# Mutating a minibinder against a Sphaerobacteraceae metal-binding domain

The surface covered by this binder was mostly loops, arranged around a helix bearing an exposed tryptophan. It offered aromatic rings and open glycine backbone to pack against, with arginines and aspartates for charge pairing. It belonged to the mycothiol-dependent maleylpyruvate isomerase metal-binding domain-containing protein of a Sphaerobacteraceae bacterium. All structures and binding effects described here were computed, and none was measured.

Target sequence: MSQHIILPDDVRRAGQICIETLSPARDMNWQRNAAGLDWSCRFTLDHIVGAVTAYAGDLAVRRVEQVEVLRKANAEQSINELLQQVEVASAVLADVCAAAPDDARGYHPSGPADWSGFAAMGCTEILIHTDDICWAFRIEFNVEPELCRRILDRLFPWAPQEGNPWQIMRWATGRGYLEGYESIGPDWEWHSRPLAEWNHGEDHPK

Starting binder, 75 residues: MITKKQKEIVKEASKLFPYFLQRPFIAIAEDMIEEGVKFESDKDMQITVLNELLELRPDEIKFTYDEILEAIKNS

A model of the two together, with the target as the first chain:
């Protein structure tokens, strides 16, 4: 039985998936709302860059209190330039994760995370928000099961072990249906702290 | 350009759908309106968008398709 362990380079893979999926849509109307939140598609793409950049900074400084990572979208950047920033942000977070000792922690509102938490959270920000944009542009979007399983095992330890991992990720983030399970809705949570600290039932809202 | 009234109609029509499909419904319906689609009724919009949802995510939608379609017909 193969072990599904998140890797720093999974962040790079998630970034590449985003870029490859969305590059053909670069000339669409990015001011339309995406499907995840009350955000435009452009703001959603900018958020991916900002979140992943902030995660890299949070882990790099290794503080448990919040440190402001200054990044503001340039309103004049093209969609192609923002997609290049996805590549930059994903590469930076991957390298910070690869360099971090196993006992390093960085700030996250859900609790201080280790490098594997940041890698998995970065992948989730990239992939789930890419899916939000894909709805608006009517693009079919699926993520390879092996990557999804690695993310689920690190961030959603309460999630089912059986079934389609991409569908389970969508369900776990309040965006999908999973037969036999109630919808989670907007109050979904992930386990940012080291996986060994997961205290079955006490950290899961359901 | 989609109007405020059109957005309100789309949002109201979306409420018949399960929560996880309401924002996808709104995004697709607004895209279709901006591209020039004219829906003959709220039910026409709902059926048209339901079929697009199925085309885009067949593995996820196929389990709820018949239930949603029946709800549209009975509304």
């Amino acid at each position: 039985m193969s072990q599904h362990i998140i890797l720093p380079d999974d962040v790079r893979r998630a970034g590449q998936i985003c870029i490859e999926t969305l590059s053909p849509a670069r000339d669409m109307n990015w001011q339309r709302n995406a499907a995840g939140l009350d955000w435009s598609c452009r703001f959603t793409l900018d958020h991916i860059v900002g979140a992943v950049t902030a995660y890299a900074g949070d882990l790099a400084v290794r503080r448990v209190e919040q440190v402001e990572v200054l990044r503001k979208a340039n309103a004049e950047q093209s969609i192609n330039e923002l997609l290049q920033q996805v590549e930059v942000a994903s590469a930076v977070l991957a390298d910070v994760c690869a360099a971090a000792p196993d006992d390093a922690r960085g700030y996250h509102p859900s609790g201080p995370a280790d490098w594997s938490g940041f890698a998995a959270m970065g992948c989730t920000e990239i992939l789930i928000h890419t899916d939000d944009i894909c709805w608006a542009f009517r693009i079919e979007f699926n993520v390879e099961p092996e990557l999804c399983r690695r993310i689920l095992d690190r961030l959603f330890p309460w999630a089912p072990q059986e079934g389609n991992p991409w569908q389970i990720m969508r369900w776990a983030t309040g965006r999908g249906y999973l037969e036999g399970y109630e919808s989670i809705g907007p109050d979904w949570e992930w386990h940012s702290r080291p996986l060994a600290e997961w205290n079955h039932g006490e950290d899961h809202p359901k | 350009m989609i109007t405020k009234k059109q957005k309100e109609i789309v949002k109201e029509a979306s409420k018949l759908f399960p929560y996880f499909l309401q924002r996808p419904f709104i995004a697709i319906a607004e895209d279709m309106i901006e591209e020039g689609v004219k829906f003959e009724s709220d039910k026409d919009m709902q059926i048209t968008v339901l079929n697009e949802l199925l085309e885009l995510r067949p593995d996820e939608i196929k389990f709820t398709y018949d239930e949603i379609l029946e709800a549209i017909k009975n509304s």

The binder's helix 2 stretched from target Pro186 and Tyr177, past Trp135, to Arg32. Helix 3 lay against target Trp135 and Arg138, the following loop reached target Asp131, and helix 4 met target Arg170 and Tyr177. Each mutant was made from the current lead, initially this starting design, and compared with it. All mutations were in the binder.

## 1. Glu35Leu/Leu53Lys

Glu35Leu/Leu53Lys was predicted to impair binding severely. Glu35, in helix 2, had only grazed target Arg32, whereas Leu53, in helix 3, had rested on target Trp135. The mutant could not be placed reliably on the target. Putting a charge where leucine had covered an aromatic ring was the likelier cause, although neither mutation was tested alone.

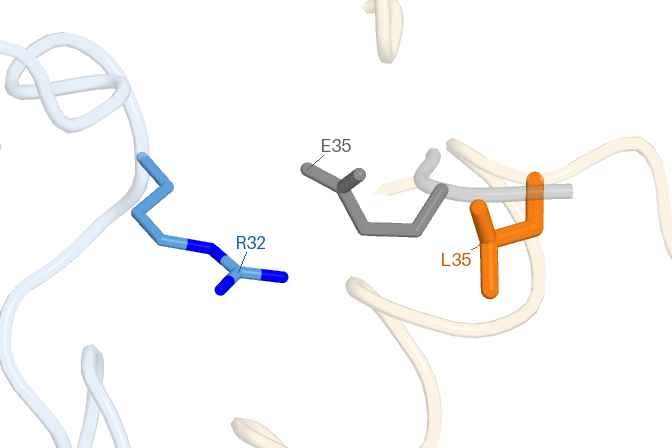
Glu35Leu near target Arg32, with the old side chain in gray, the new one in orange and the target in blue. Each close-up shows one of several predicted models, with close polar atoms joined by dashes; the text counts only contacts that most of the models share.

## 2. Phe20Tyr/Ala27Met/Ile61Met/Thr64Gly

With Phe20Tyr/Ala27Met/Ile61Met/Thr64Gly, the modelled interaction got much weaker. In helix 2, Phe20 had lain along target Arg175, Gly176 and Tyr177, and Ala27 against target Ala35 and Ala136. In helix 4, Thr64 had touched target Tyr177, while Ile61 had no consistent partner. No dependable complex emerged. Methionine may have crowded the alanine's small space, or glycine may have loosened helix 4.

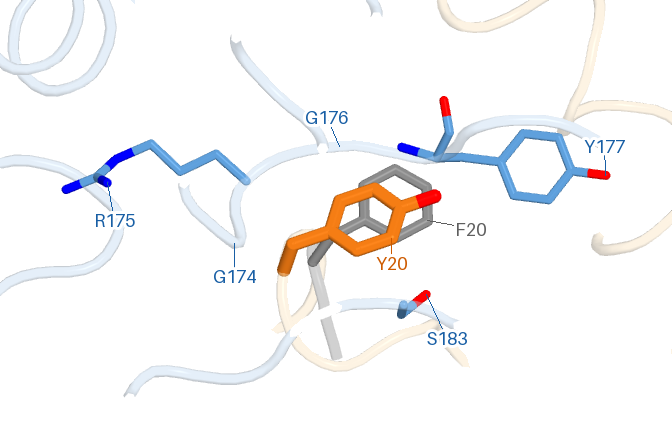
Phe20Tyr beside target Arg175, Gly176 and Tyr177.

## 3. Phe20Leu/Glu34Tyr/Glu60Gln/Phe63Leu

By the model, Phe20Leu/Glu34Tyr/Glu60Gln/Phe63Leu was far less likely to bind. Its position on the target was uncertain. The mutations removed the rings that Phe20 and helix 4's Phe63 had set against target Tyr177. They also removed the charges that had paired Glu34 (helix 2) with target Arg32 and Glu60 (helix 4) with target Arg170. Either kind of loss could have contributed.

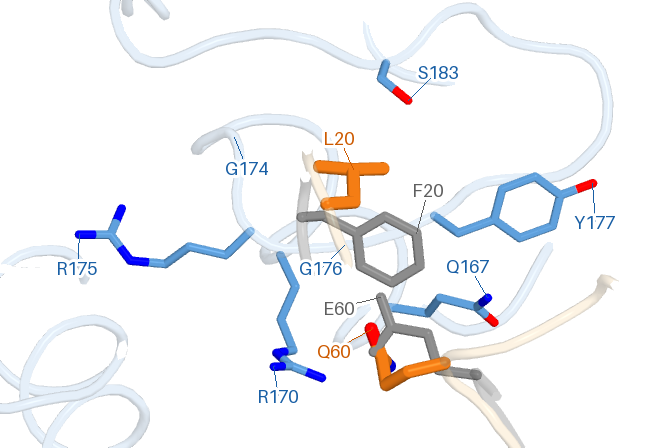
Glu60Gln and Phe20Leu with target Gln167, Arg170 and the loop around Gly176.

## 4. Ile28Leu/Glu35Tyr/Leu56Lys/Phe63Met

Ile28Leu/Glu35Tyr/Leu56Lys/Phe63Met was expected to hurt binding badly. Ile28 (helix 2) and Leu56 (helix 3) had both leaned on target Trp135 and Arg138, Phe63 had met target Tyr177, and Glu35 had been peripheral. Lysine at 56 may have been repelled by the arginine, but without a credible bound structure this remained a guess.

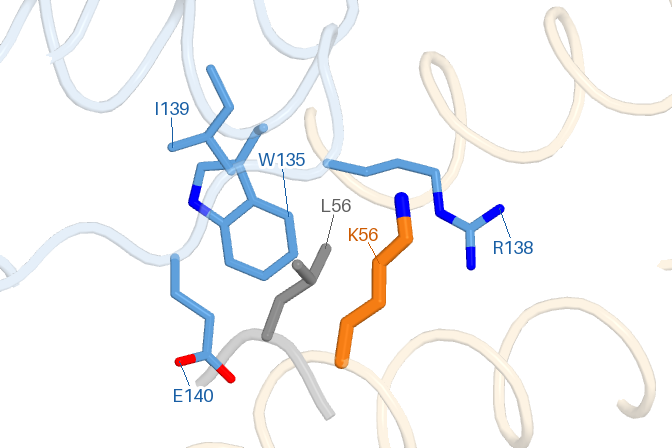
Leu56Lys with target Trp135, Arg138, Ile139 and Glu140.

## 5. Phe20Val/Glu34Asn/Leu56Tyr/Phe63Tyr

Phe20Val/Glu34Asn/Leu56Tyr/Phe63Tyr made the modelled interaction far weaker. Val20 still met the same target loop, and Tyr63 reached target Glu179 as well as Tyr177. However, the shorter, neutral Asn34 lost the hydrogen bond to target Asn29 and the salt bridge to target Arg32. Tyr56 kept target Arg138 but left Trp135.

Elsewhere, binder Arg23 lost its salt bridge to target Asp38, and helix 2 lost some packing on target Ala35 and Ala136. New contacts from binder Ile26 to target Gly36 and binder Glu60 to target Gln167 evidently did not compensate.

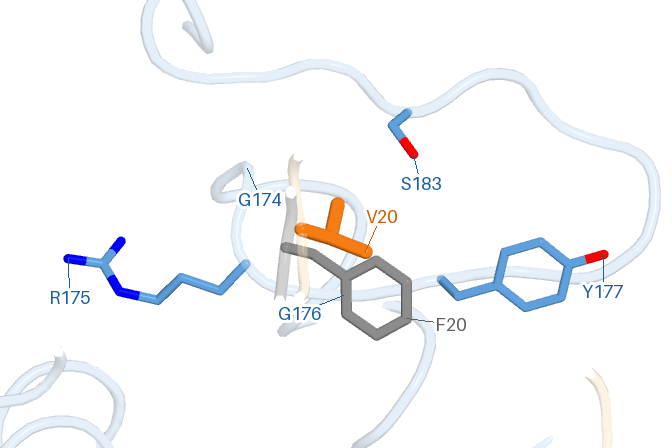
Phe20Val beside target Arg175, Gly176 and Tyr177.

## 6. Phe20Tyr/Lys38Ser

Phe20Tyr/Lys38Ser was predicted to improve binding and became the current lead. Tyr20 covered target Arg175, Gly176 and Tyr177 just as phenylalanine had, and loop position 38 had no lasting target contact before or after. The contacts therefore did not explain the gain. Tyrosine keeps the flat ring and adds a hydroxyl, which may suit a polar loop, but Ser38 could also have mattered. The result suggested that mutant 2 had suffered from its other mutations.

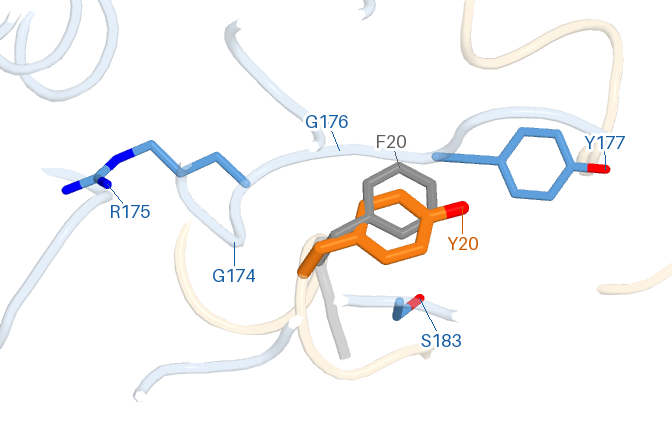
Phe20Tyr with target Gly174 to Tyr177 and Ser183.

## 7. Arg57Phe

Arg57Phe alone left the design far less likely to bind, by the model. From the loop after helix 3, Arg57 had formed a salt bridge with target Asp131, lain against target Trp135 and Phe141, and hydrogen-bonded to the backbone of target Ile139. The mutant found no convincing placement. Phenylalanine can pack but has neither a charge nor a side-chain donor, so arginine's polar contacts appeared to matter, despite the nearby positive charge of target Arg170.

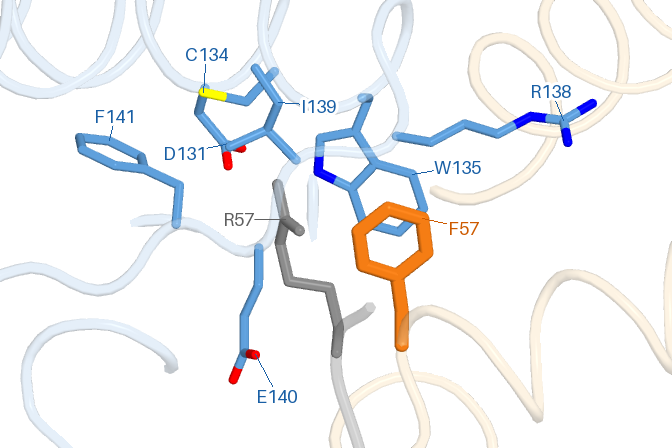
Arg57Phe among target Asp131, Trp135, Ile139 and Phe141.

## 8. Tyr19Leu/Pro24Thr/Leu56Phe/Arg57Phe

Tyr19Leu/Pro24Thr/Leu56Phe/Arg57Phe was expected to hurt binding greatly. In helix 2, Tyr19 had covered target Gly185 and Pro186, and Pro24 had fitted against target Ala35 and Trp135. Leu56 in the current lead touched target Ile139 and Glu140 as well as Trp135 and Arg138. The new arrangement was unresolved. Because Arg57Phe had been so damaging alone, little could be learned about its companions.

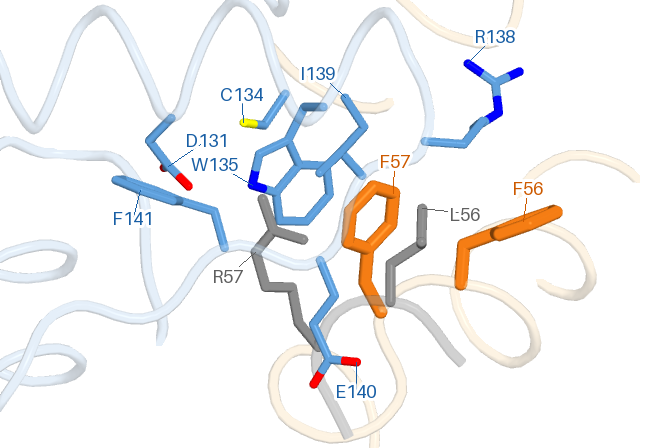
Arg57Phe and Leu56Phe with target Asp131, Trp135, Arg138 and Phe141.

## 9. Phe63Gln

With Phe63Gln, the modelled interaction got stronger, and the mutation joined Tyr20 and Ser38 in the current lead. Gln63 preserved the contact with target Tyr177 and added a hydrogen bond to target Gln167. Binder Glu60 shifted its packing from target Gly176 to Gln167, and binder Arg57 gained a hydrogen bond to the backbone of target Phe141. Glutamine probably suited this site because its methylenes can lie against a ring while its amide engages a polar neighbour.

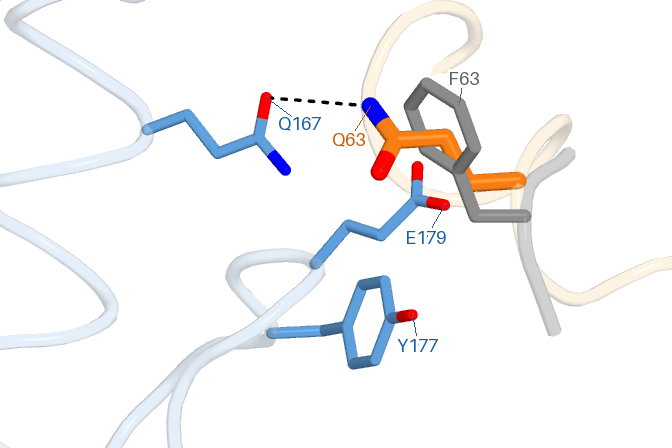
Phe63Gln with target Gln167, Tyr177 and Glu179.

## 10. Tyr20Asn/Glu60Met

Tyr20Asn/Glu60Met was predicted to impair binding sharply. The small Asn20 touched only target Gly176, giving up Arg175 and Tyr177. Met60 settled against target Trp135 and Gly176, but could not reproduce glutamate's salt bridge to target Arg170 or its hydrogen bond to the Tyr177 backbone. Binder Arg23 also lost its pairing with target Asp38, and binder Arg57 let go of target Phe141, suggesting a disturbance across the interface.

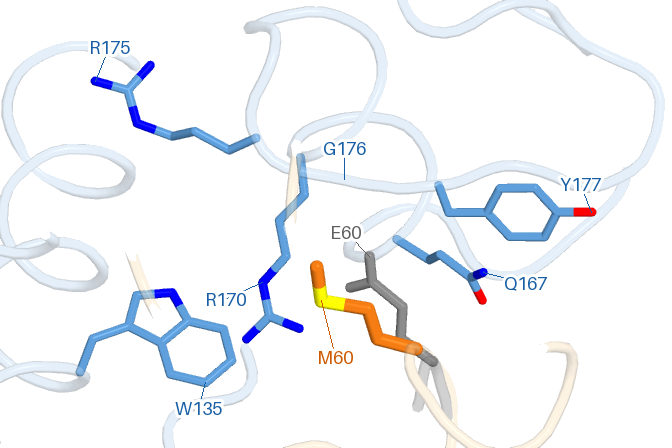
Glu60Met with target Trp135, Gln167, Arg170, Gly176 and Tyr177.

## 11. Tyr20Phe/Leu56Val

The model made Tyr20Phe/Leu56Val less likely to bind, though the drop was smaller than earlier ones. Phe20 retained tyrosine's partners. Val56 still met target Trp135 and Arg138 but no longer reached Ile139 or Glu140. Binder Ile28 slipped off target Arg138, and hydrogen bonds disappeared from binder Glu34 to target Asn29 and from binder Arg57 to target Ile139. Valine's shorter reach was a plausible cause, though the reversion at 20 may have contributed.

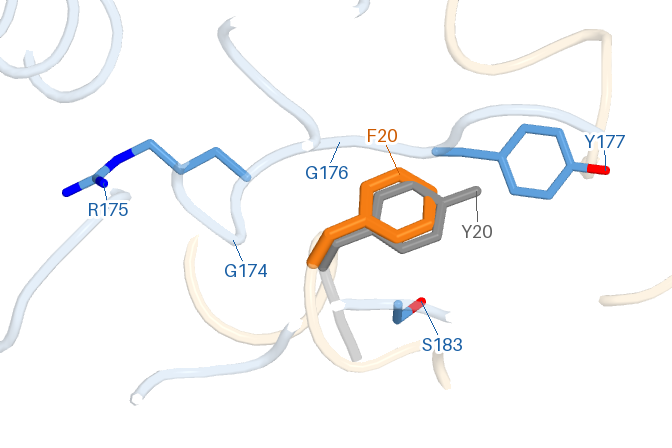
Tyr20Phe beside target Arg175, Gly176 and Tyr177.

## 12. Glu52Gln/Arg57Phe

Glu52Gln/Arg57Phe greatly weakened the modelled interaction. Glu52, in helix 3, had rested against target Arg138, and glutamine offered a similar shape without the complementary charge. No trustworthy complex was obtained. Losing Arg57's contacts around target Asp131 was probably explanation enough, as in mutant 7.

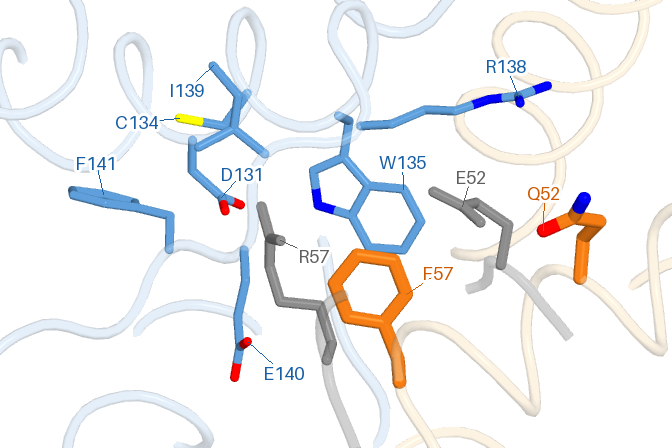
Arg57Phe and Glu52Gln with target Asp131, Trp135, Arg138 and Phe141.

## 13. Tyr20Leu/Leu56Asn

Tyr20Leu/Leu56Asn was expected to hurt binding severely. It took the ring away from the target loop around Gly176 and replaced the hydrophobic side chain beside target Trp135 with a short amide. The model could not settle on a bound arrangement. Poorer packing at either site, or both, could have been responsible.

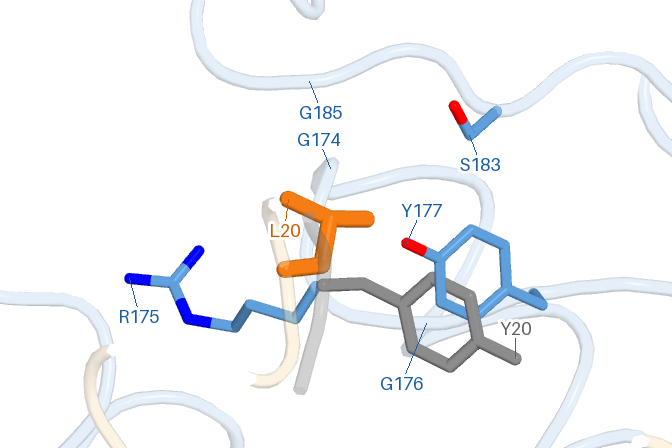
Tyr20Leu with target Gly174 to Tyr177, Ser183 and Gly185.

## 14. Ala27Ser/Asp31Glu/Leu56Glu/Arg57His

Ala27Ser/Asp31Glu/Leu56Glu/Arg57His was much less likely to bind, according to the model. Asp31, in helix 2, had formed salt bridges with target Arg32 and Arg138, and glutamate lengthened that side chain. Ser27 and Glu56 brought polar groups to positions that had packed against target Ala136 and Trp135, respectively. Histidine, shorter than arginine and usually neutral, was probably a poor partner for target Asp131. The mutant's contacts were too uncertain to distinguish these explanations.

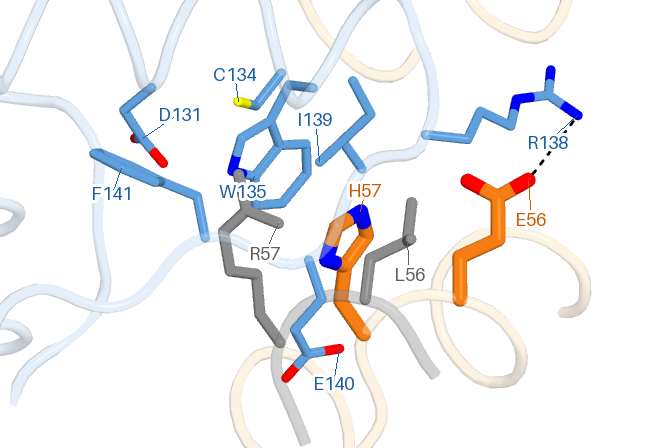
Arg57His and Leu56Glu with target Asp131, Trp135, Arg138 and Glu140.

## 15. Phe17Met/Arg23Lys/Glu35Lys/Thr64Val

Phe17Met/Arg23Lys/Glu35Lys/Thr64Val was predicted to improve binding and became the current lead. In helix 2, Lys23 kept arginine's packing along target Ala35, Gly36 and Leu37 and its salt bridge to Asp38, but lost a hydrogen bond to the Gly36 backbone. Val64 touched target Tyr177 as threonine had, and loop position 17 still had no regular partner.

Glu35 had been paired with target Arg138 in the previous lead, so Lys35 replaced a salt bridge with neighbouring like charges. Binder Ala27 also lost contact with target Ala35. These contacts did not account for the gain. Valine's more hydrophobic surface may have helped, but no mutation was isolated.

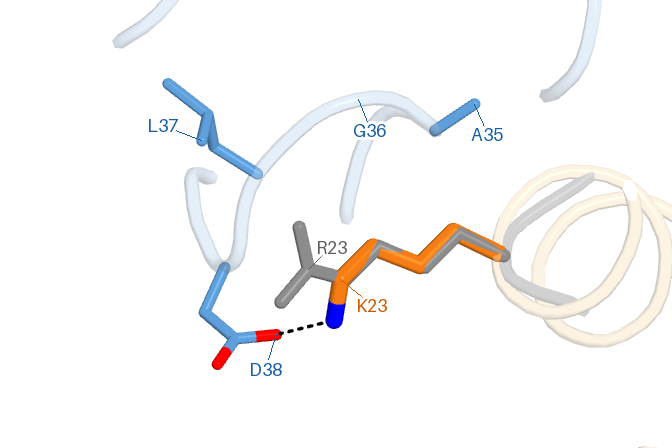
Arg23Lys with target Ala35, Gly36, Leu37 and Asp38.

## The resulting design

Mutant 15 was the best overall, with a confidently modelled interface and far better predicted binding than the start. It carried Phe17Met/Phe20Tyr/Arg23Lys/Glu35Lys/Lys38Ser/Phe63Gln/Thr64Val.

Final sequence: MITKKQKEIVKEASKLMPYYLQKPFIAIAEDMIEKGVSFESDKDMQITVLNELLELRPDEIKQVYDEILEAIKNS

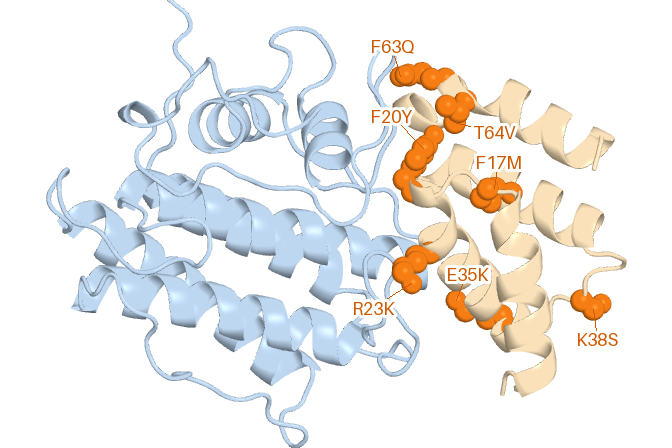
The whole final complex, with the target in pale blue, the binder in pale orange and side chains that differ from the start as orange spheres.

## What this target wanted from a binder

The clearest evidence came from single mutations. The predictions favored arginine at binder position 57, reaching target Asp131 and the nearby backbone, and glutamine at 63, joining target Gln167 while touching Tyr177.

Combined mutations gave less certain guidance. The favored designs kept binder Pro24, Ile28, Leu53 and Leu56 as a hydrophobic cover over target Trp135, with a small alanine at 27 and an aromatic ring at 20, tyrosine in the best designs. They kept acidic residues at 31, 34, 52 and 60 facing target arginines, and a positive residue at 23 facing target Asp38.

The predictions argued most directly against phenylalanine at 57. They also disfavored every combination that replaced Leu56, put a charge at 53, removed the ring at 20, or neutralized Glu34 or Glu60.